Biochemist: How does a binder cover exposed hydrophobic side chains when they lie among charged loops that are comfortable in water? That is the problem at this site on a DUF4176 domain-containing protein from Bacillota, and the candidate is a helical minibinder of 63 residues.

The target sequence is: MAKQLLPNGSVVTLKGATKKLMTIGIEVEMEGDEKTYDYIAIPYPEGYIDSETMFLFMQEDIENVSFVGFVDAEMQVFRTALEETDENDAEKESDS

The starting binder is: QLEELLAELAELKAEWRERKRELEAEGASPGEIVEAYDEISPRYVELEAEINEELWRERRRRQ

The two are predicted to dock like this:
């Protein structure tokens, strides 16, 4: 199933919390970790404090979206490339 | 005093680092980790403001 990840700069809250976060990265891989996280975020409104005060989570962890970040042609190209990779594989297998 | 504020900030950061590691090892949800941070965030913000104010005073003295 295709995921439509929020753009960087989006403001969200997570299930079980009320503190807002602002996303600053997507599809993040941590050192020594086999898992890729959907997002890394910093606290809102404080912003960046240090590398230990960043939060990793999956799309499924999001409770609410308060703000959707900036989207322009560059962001759309990135999203399309991710979707196109999946769609191209399916189209290549499917003869018309 | 700047030295005292910096020492308190270092202690707060160390306590947060350890608390975060504990929560991650226990399999805490991302929301639970955010809630734990929210308990310390007011003091963190206050310390940063106090440190900045002290640094500003030192610049004005110059010597």
């Amino acid at each position: 199933m295709a995921k439509q990840l929020l753009p960087n700069g989006s403001v969200v809250t997570l299930k079980g919390a009320t503190k807002k976060l602002m996303t600053i990265g997507i599809e993040v891989e941590m050192e020594g970790d086999e898992k890729t996280y959907d997002y890394i975020a910093i606290p809102y409104p404080e912003g960046y404090i240090d590398s230990e005060t960043m939060f990793l989570f999956m799309q499924e962890d999001i409770e609410n979206v308060s703000f959707v970040g900036f989207v322009d042609a560059e962001m759309q190209v990135f999203r399309t490339a991710l979707e196109e990779t999946d769609e191209n594989d399916a189209e290549k297998e499917s003869d018309s | 005093q700047l030295e005292e504020l910096l020492a308190e900030l270092a202690e707060l950061k160390a306590e947060w680092r350890e608390r975060k590691r504990e929560l991650e090892a226990e399999g805490a949800s991302p929301g639970e980790i955010v809630e734990a941070y929210d308990e310390i965030s007011p003091r963190y913000v206050e310390l940063e403001a106090e440190i900045n104010e002290e640094l500003w005073r030192e610049r004005r003295r110059r010597q």

Structural biologist: Every structure and outcome here is a computer prediction, with binding judged from a modelled interface and never measured. At the start, the binder's first helix presents K13, W16, R17 and K20 to the target stretch from D50 to F55. Its second helix lays I33, V34 and Y37 against target F55, while binder Y44 and V45 reach target I49 and E46, respectively. Each step is compared with the reference, the best design so far.

Biochemist: What happens with D38Q, in the binder's second helix?

Structural biologist: It scores level with the reference. Binder D38 rests against target K19. Glutamine keeps that contact and adds hydrogen bonds to target T18 and the K19 backbone, while binder S41 gains bonds to target K19 and E46. These may merely replace bonds to water. The starting design stays.

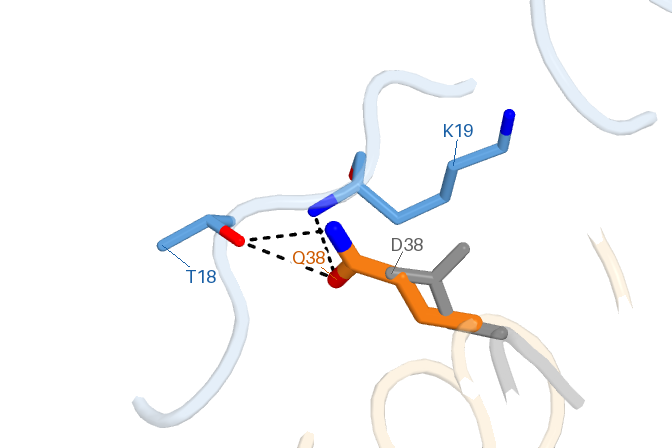
D38Q beside target T18 and K19, with the old side chain gray, the new one orange and target residues blue. Each close-up shows one of several predicted models, with close polar atoms joined by dashes; the discussion ignores those that don't recur across predictions.

Biochemist: And L6E+K13Q+P30A?

Structural biologist: Predicted binding is essentially unchanged, so the set is dropped. Binder position 6 has no lasting target contact in either form. Q13 gives up the lysine's salt bridge to target D50, and A30 keeps the proline's contact with target F57 but not D61. Neither lost interaction seems essential, though effects could offset each other.

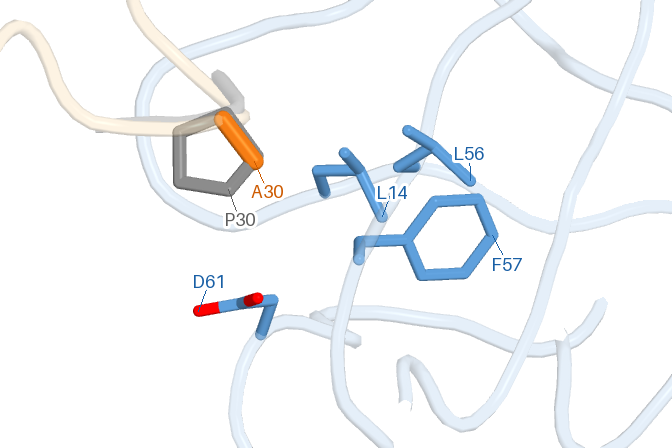
P30A with target L14, L56, F57 and D61.

Biochemist: How does V45I fare, farther along the second helix?

Structural biologist: It is predicted to improve binding and becomes the reference. Isoleucine lies against target E46 as valine does, and its extra carbon may fit the nonpolar stem of that glutamate better. Binder S41 also gains hydrogen bonds to target K19 and E46, although those bring no evident benefit with D38Q.

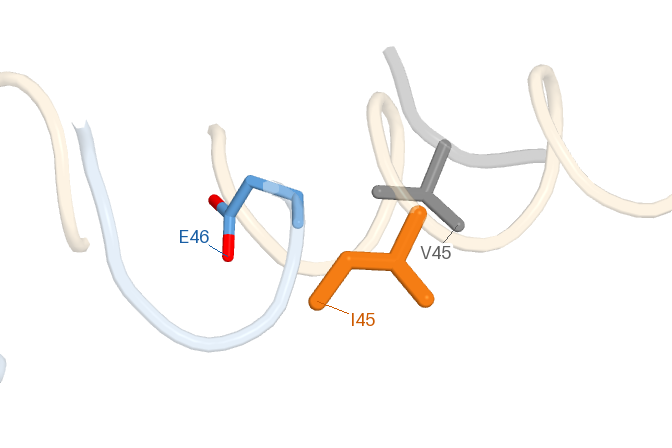
V45I next to target E46.

Biochemist: What about K13P+K20V+Y37V?

Structural biologist: That scores far below the reference, and the binder can no longer be placed reliably. In the reference, binder K13 touches target I49, binder K20 bonds to the target E52 backbone, and binder Y37 sits among target residues including P43, I49 and F55. Valines lack the reach and polar groups of the residues they replace, and proline can break a helix, so any of these mutations could contribute.

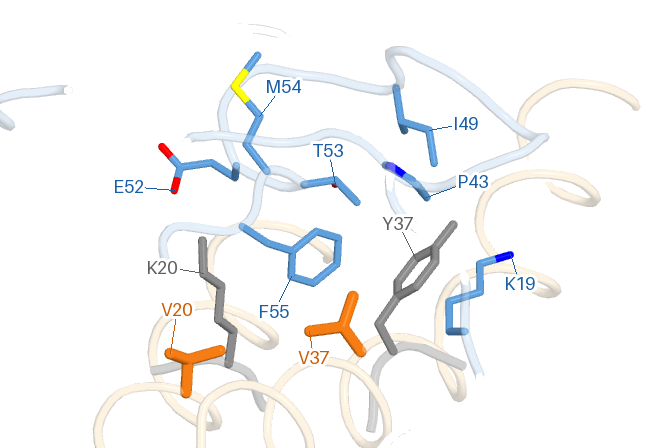
Y37V and K20V with target residues including P43, I49, E52 and F55.

Biochemist: What does D38Q do with I45 in place?

Structural biologist: It makes no appreciable difference to predicted binding. Either side chain simply leans on target K19, so the aspartate's negative charge seems to matter little, even beside a lysine. The binder keeps D38.

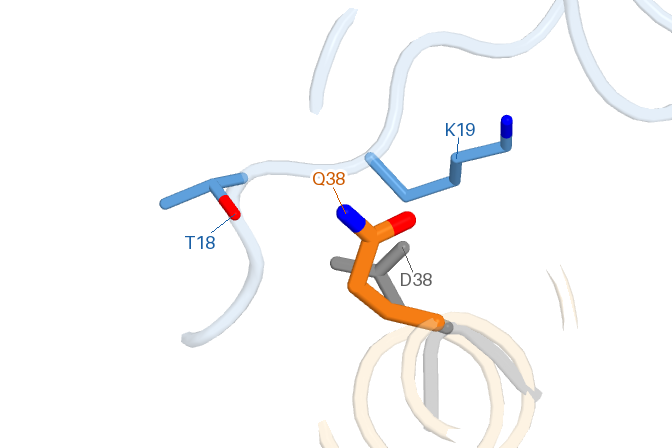
D38Q near target T18 and K19.

Biochemist: How about K13N+R21Y+I45F?

Structural biologist: Together they are predicted to impair binding. Binder N13 leaves target I49 and only grazes D50, while binder Y21 brushes target E52 where the arginine has no steady partner. F45 loses the isoleucine's contact with target E46, and binder S41 loses its hydrogen bonds. A new salt bridge from binder K20 to target E52 does not compensate. Phenylalanine may be too bulky here, but this step does not isolate it.

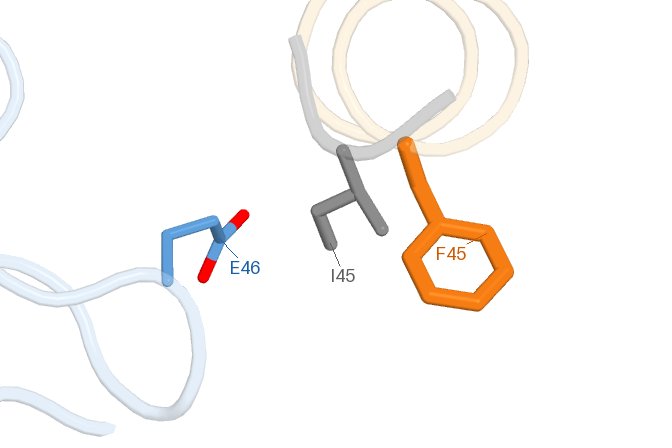
I45F alongside target E46.

Biochemist: And K20E, in the first helix?

Structural biologist: The charge reversal is predicted to diminish binding. Lysine donates a hydrogen bond to the backbone of target E52, whereas glutamate hardly reaches that residue. A carboxylate cannot serve as that donor and is probably repelled by the acidic loop. Binder Y37 also loses its packing against target E46, and binder S41 its bond to target K19.

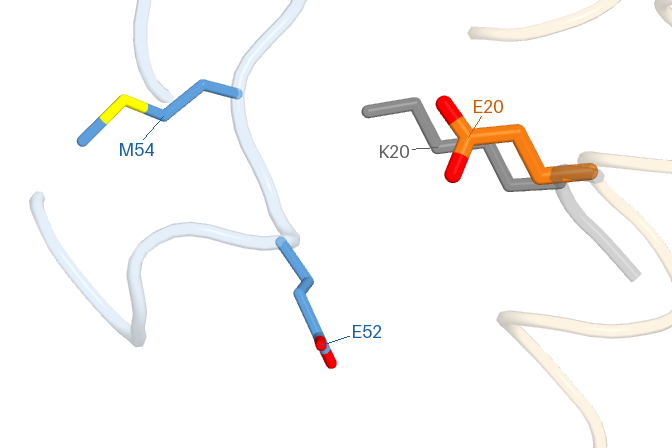
K20E with target E52 and M54.

Biochemist: What comes of I33L, early in the second helix?

Structural biologist: It scores above the reference and is carried forward with V45I. Both isomers sit against target F55, but leucine branches farther from the backbone and generally suits a helix better. Binder K20 also gains a salt bridge to target E52, so the new shape may let the helices settle more favorably.

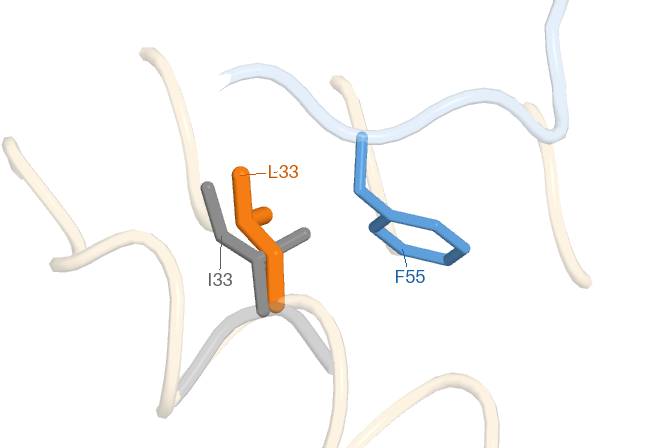
I33L against target F55.

Biochemist: What does Y44H give?

Structural biologist: It is predicted to impair binding. Binder Y44, on the second helix, spans target E46 and I49, while histidine retains only I49. Binder Y37 loses its packing against target E46 too. A more polar ring may be a poorer partner for the hydrocarbon side chain of I49.

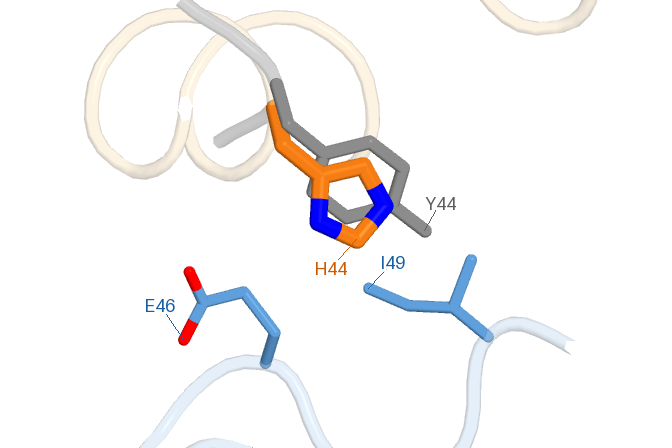
Y44H beside target E46 and I49.

Biochemist: And Y44W at the same position?

Structural biologist: Tryptophan also scores below the reference, so tyrosine stays. The larger ring touches target I49 but not E46, and binder S41 loses its hydrogen bonds to target K19 and E46. I infer that the added bulk disturbs the neighboring polar contacts.

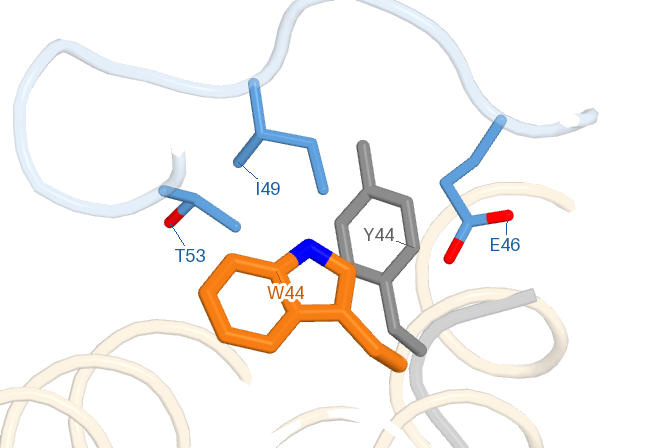
Y44W with target E46, I49 and T53.

Biochemist: How does P30A+E35A+Y44V turn out?

Structural biologist: This combination is predicted to boost binding, and all three mutations enter the reference. Binder A30 only skims target F57 and D61, where proline sits more firmly, and E35A loosens the contact with target A17. V44 keeps target I49 and gives up E46. Elsewhere, binder R17 gains a salt bridge to target D50, and binder Y37 loses target I49. These mostly lighter contacts do not explain the gain, and no single mutation can take credit. Evidently binder position 44 need not touch target E46.

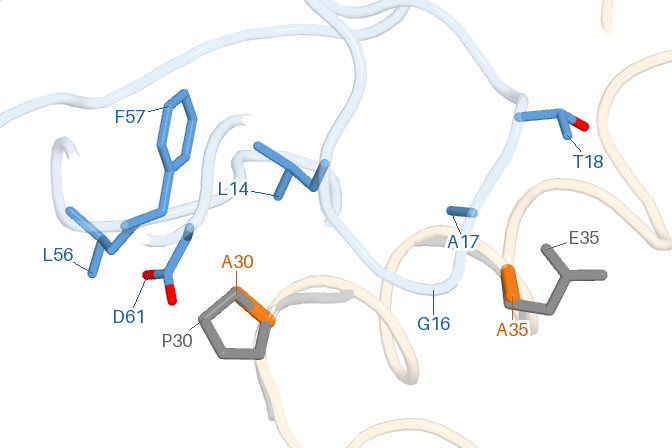
P30A and E35A with target residues including G16, A17, F57 and D61.

Biochemist: What about R17K, in the first helix?

Structural biologist: It scores about the same, and arginine is retained. Lysine still lies along target E52 but lacks the salt bridge to target D50, which suggests that this bridge contributes little.

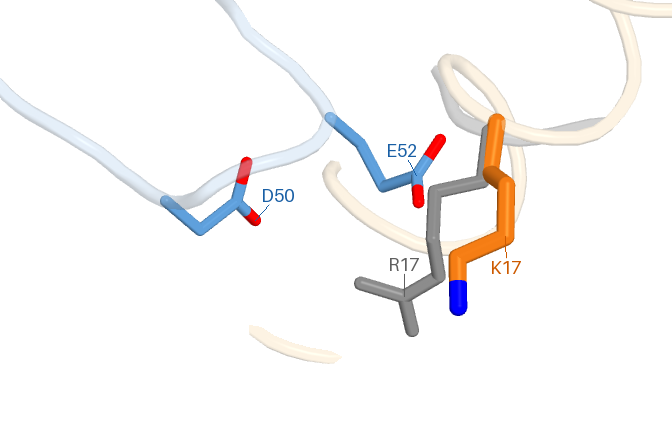
R17K near target D50 and E52.

Biochemist: And E18R+D38Q+Q63N?

Structural biologist: Predicted binding holds steady, as does the reference. Binder position 18 in the first helix and position 63 at the tail make no persistent target contact, before or after. Q38 stays against target K19 and adds hydrogen bonds to its backbone and to target T18, again with no evident advantage.

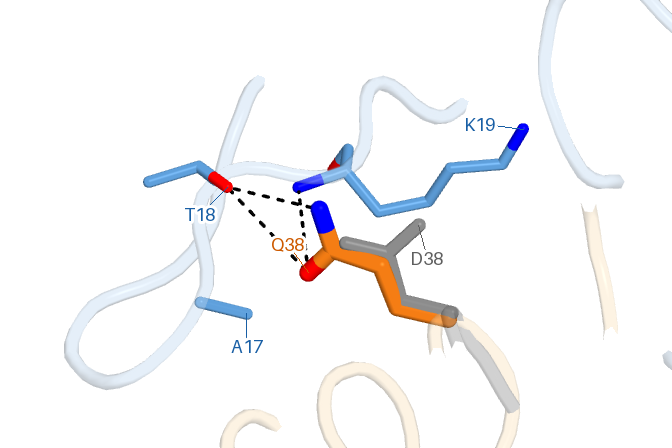
D38Q with target A17, T18 and K19.

Biochemist: What is the result for K13R+D38Q+V44Q?

Structural biologist: The set is predicted to diminish binding. Binder R13 only brushes target I49 and D50, where lysine rests on I49, and Q38 bonds to target T18 and K19 as before. Q44 keeps the valine's contact with target I49 but brings a polar amide to it, and binder I45 loses target P45. Since D38Q is neutral alone, suspicion falls on the other two mutations, without separating them.

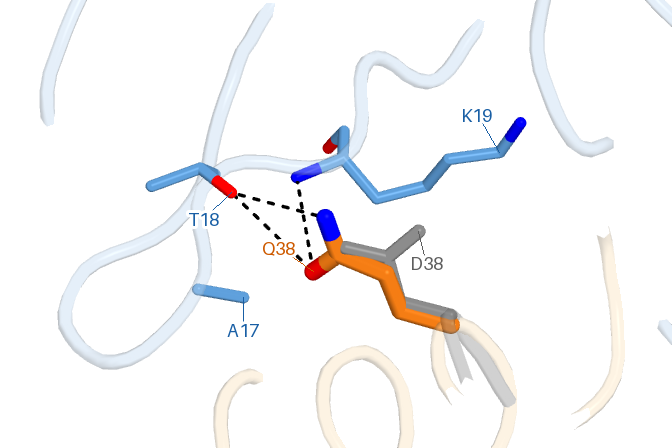
D38Q alongside target A17, T18 and K19.

Biochemist: How does A30L+Y37W+S41T do?

Structural biologist: It scores far below the reference. Binder L30 makes fuller contact with target F57 and D61 than alanine, and T41 keeps the serine's hydrogen bonds while adding packing. W37 still bonds to target E46, but both it and binder L33 lose target F55. Uncovering that aromatic ring is a plausible cause, although the mutations are not separated.

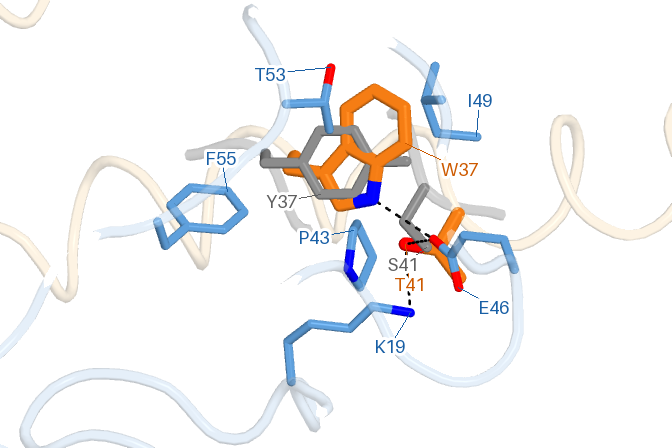
Y37W and S41T among target K19, P43, E46, I49, T53 and F55.

Biochemist: And Y37D by itself?

Structural biologist: It is predicted to impair binding severely. The tyrosine lies against target P43, E46, T53 and F55 and hydrogen-bonds to E46. Aspartate keeps only F55, bringing a charge to a nonpolar surface. Binder W16 also loses its hold on target E52, T53 and F55. New salt bridges, from binder K13 and R17 to target D50 and E52, do not rescue it. The tyrosine appears to support the seating of both helices.

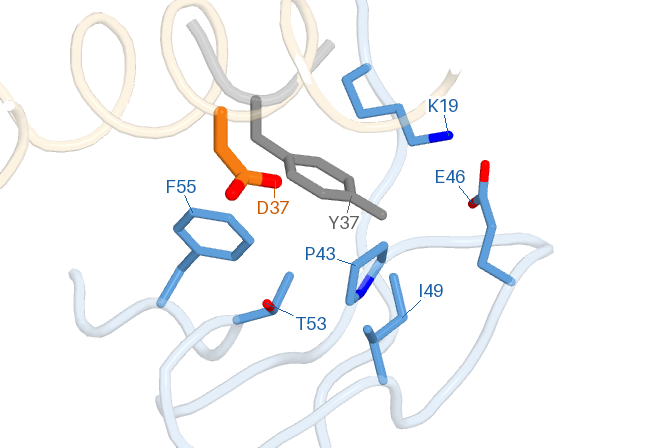
Y37D with target residues including P43, E46, T53 and F55.

Biochemist: What happens with R17E+K20R+V34A?

Structural biologist: It scores on a par with the reference and is not adopted. Binder E17 loses the bridge to target D50 and puts a like charge near E52, while R20 preserves the lysine's backbone bond and salt bridge to E52. A34 keeps target F55 but sheds A17, K19 and L21. Binder W16 trades its bond to target T53 for packing, and binder Y37 picks up target K19. Either the losses are cheap or the gains offset them.

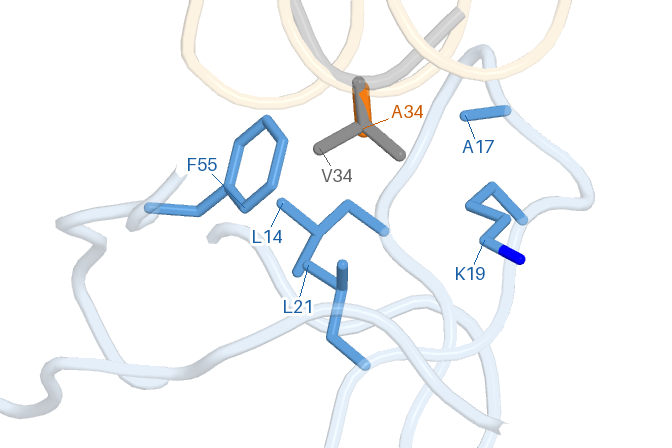
V34A with target L14, A17, K19, L21 and F55.

Biochemist: What about E48Q, in the second helix?

Structural biologist: Predicted binding hardly moves, so E48 stays. Both side chains only skirt target E46 and I49, with glutamine also brushing target Y48. Binder R17 loses its bridge to target D50, once more at no apparent cost.

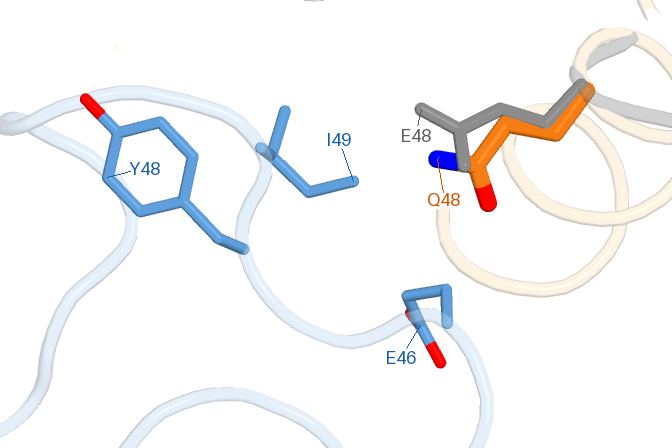
E48Q near target E46, Y48 and I49.

Biochemist: And R17Q+L33H+D38N?

Structural biologist: That is predicted to diminish binding and is set aside. Binder Q17 keeps target E52 but loses the D50 bridge, N38 still touches target K19, and H33 still meets target F55. Binder W16 loses its bond to target T53, while binder K13 gains a bridge to target D50 and binder V34 reaches target L14. Because positions 17 and 38 tolerate other mutations, polar histidine against F55 is the likeliest culprit, though that is unproven.

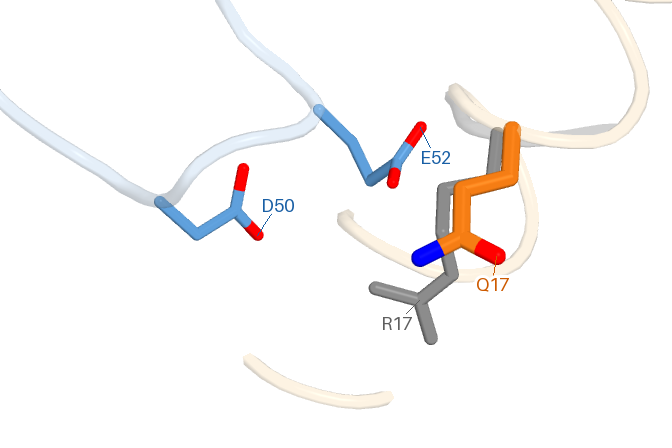
R17Q beside target D50 and E52.

Biochemist: Which design comes out best overall?

Structural biologist: The one carrying P30A+I33L+E35A+Y44V+V45I. It scores far above the start, and its interface is predicted with confidence.

Its sequence is: QLEELLAELAELKAEWRERKRELEAEGASAGELVAAYDEISPRVIELEAEINEELWRERRRRQ

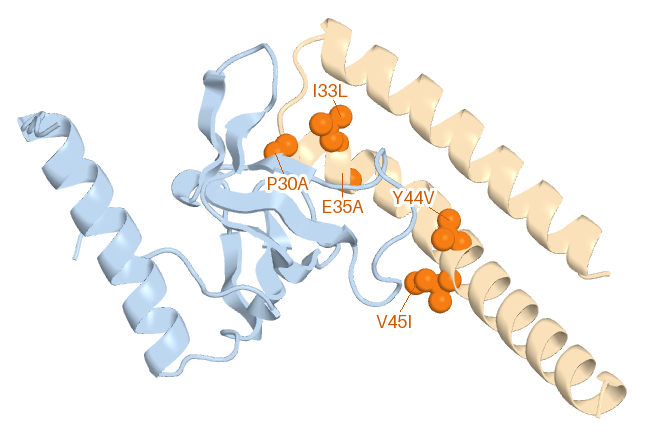
The whole final complex, with the target pale blue, the binder pale orange and side chains that differ from the start as orange spheres.

Biochemist: So what does this target want from a binder?

Structural biologist: The predictions favor a nonpolar cover for target F55, built from binder W16, L33, V34 and Y37. Tyrosine at 37 has the strongest support, pairing broad ring contact with a hydrogen bond to target E46. Leucine is preferred to isoleucine at 33, and isoleucine to valine at 45. Valine at 44 appears to suit target I49, though that evidence comes from a combination, and W16 is never varied. Around this core, the predictions favor a positive hydrogen-bond donor at binder position 20 for target E52, and the best design has binder S41 linking target K19 and E46.

They disfavor aspartate at binder position 37, glutamate at 20, and histidine or tryptophan at 44. Less directly, they argue against proline within the first helix, larger aromatic side chains at 37 and 45, and polar replacements at 33 and 44. Extra hydrogen bonds from position 38 and the salt bridge to target D50 offer little predicted benefit, so the fit of the nonpolar side chains deserves attention first.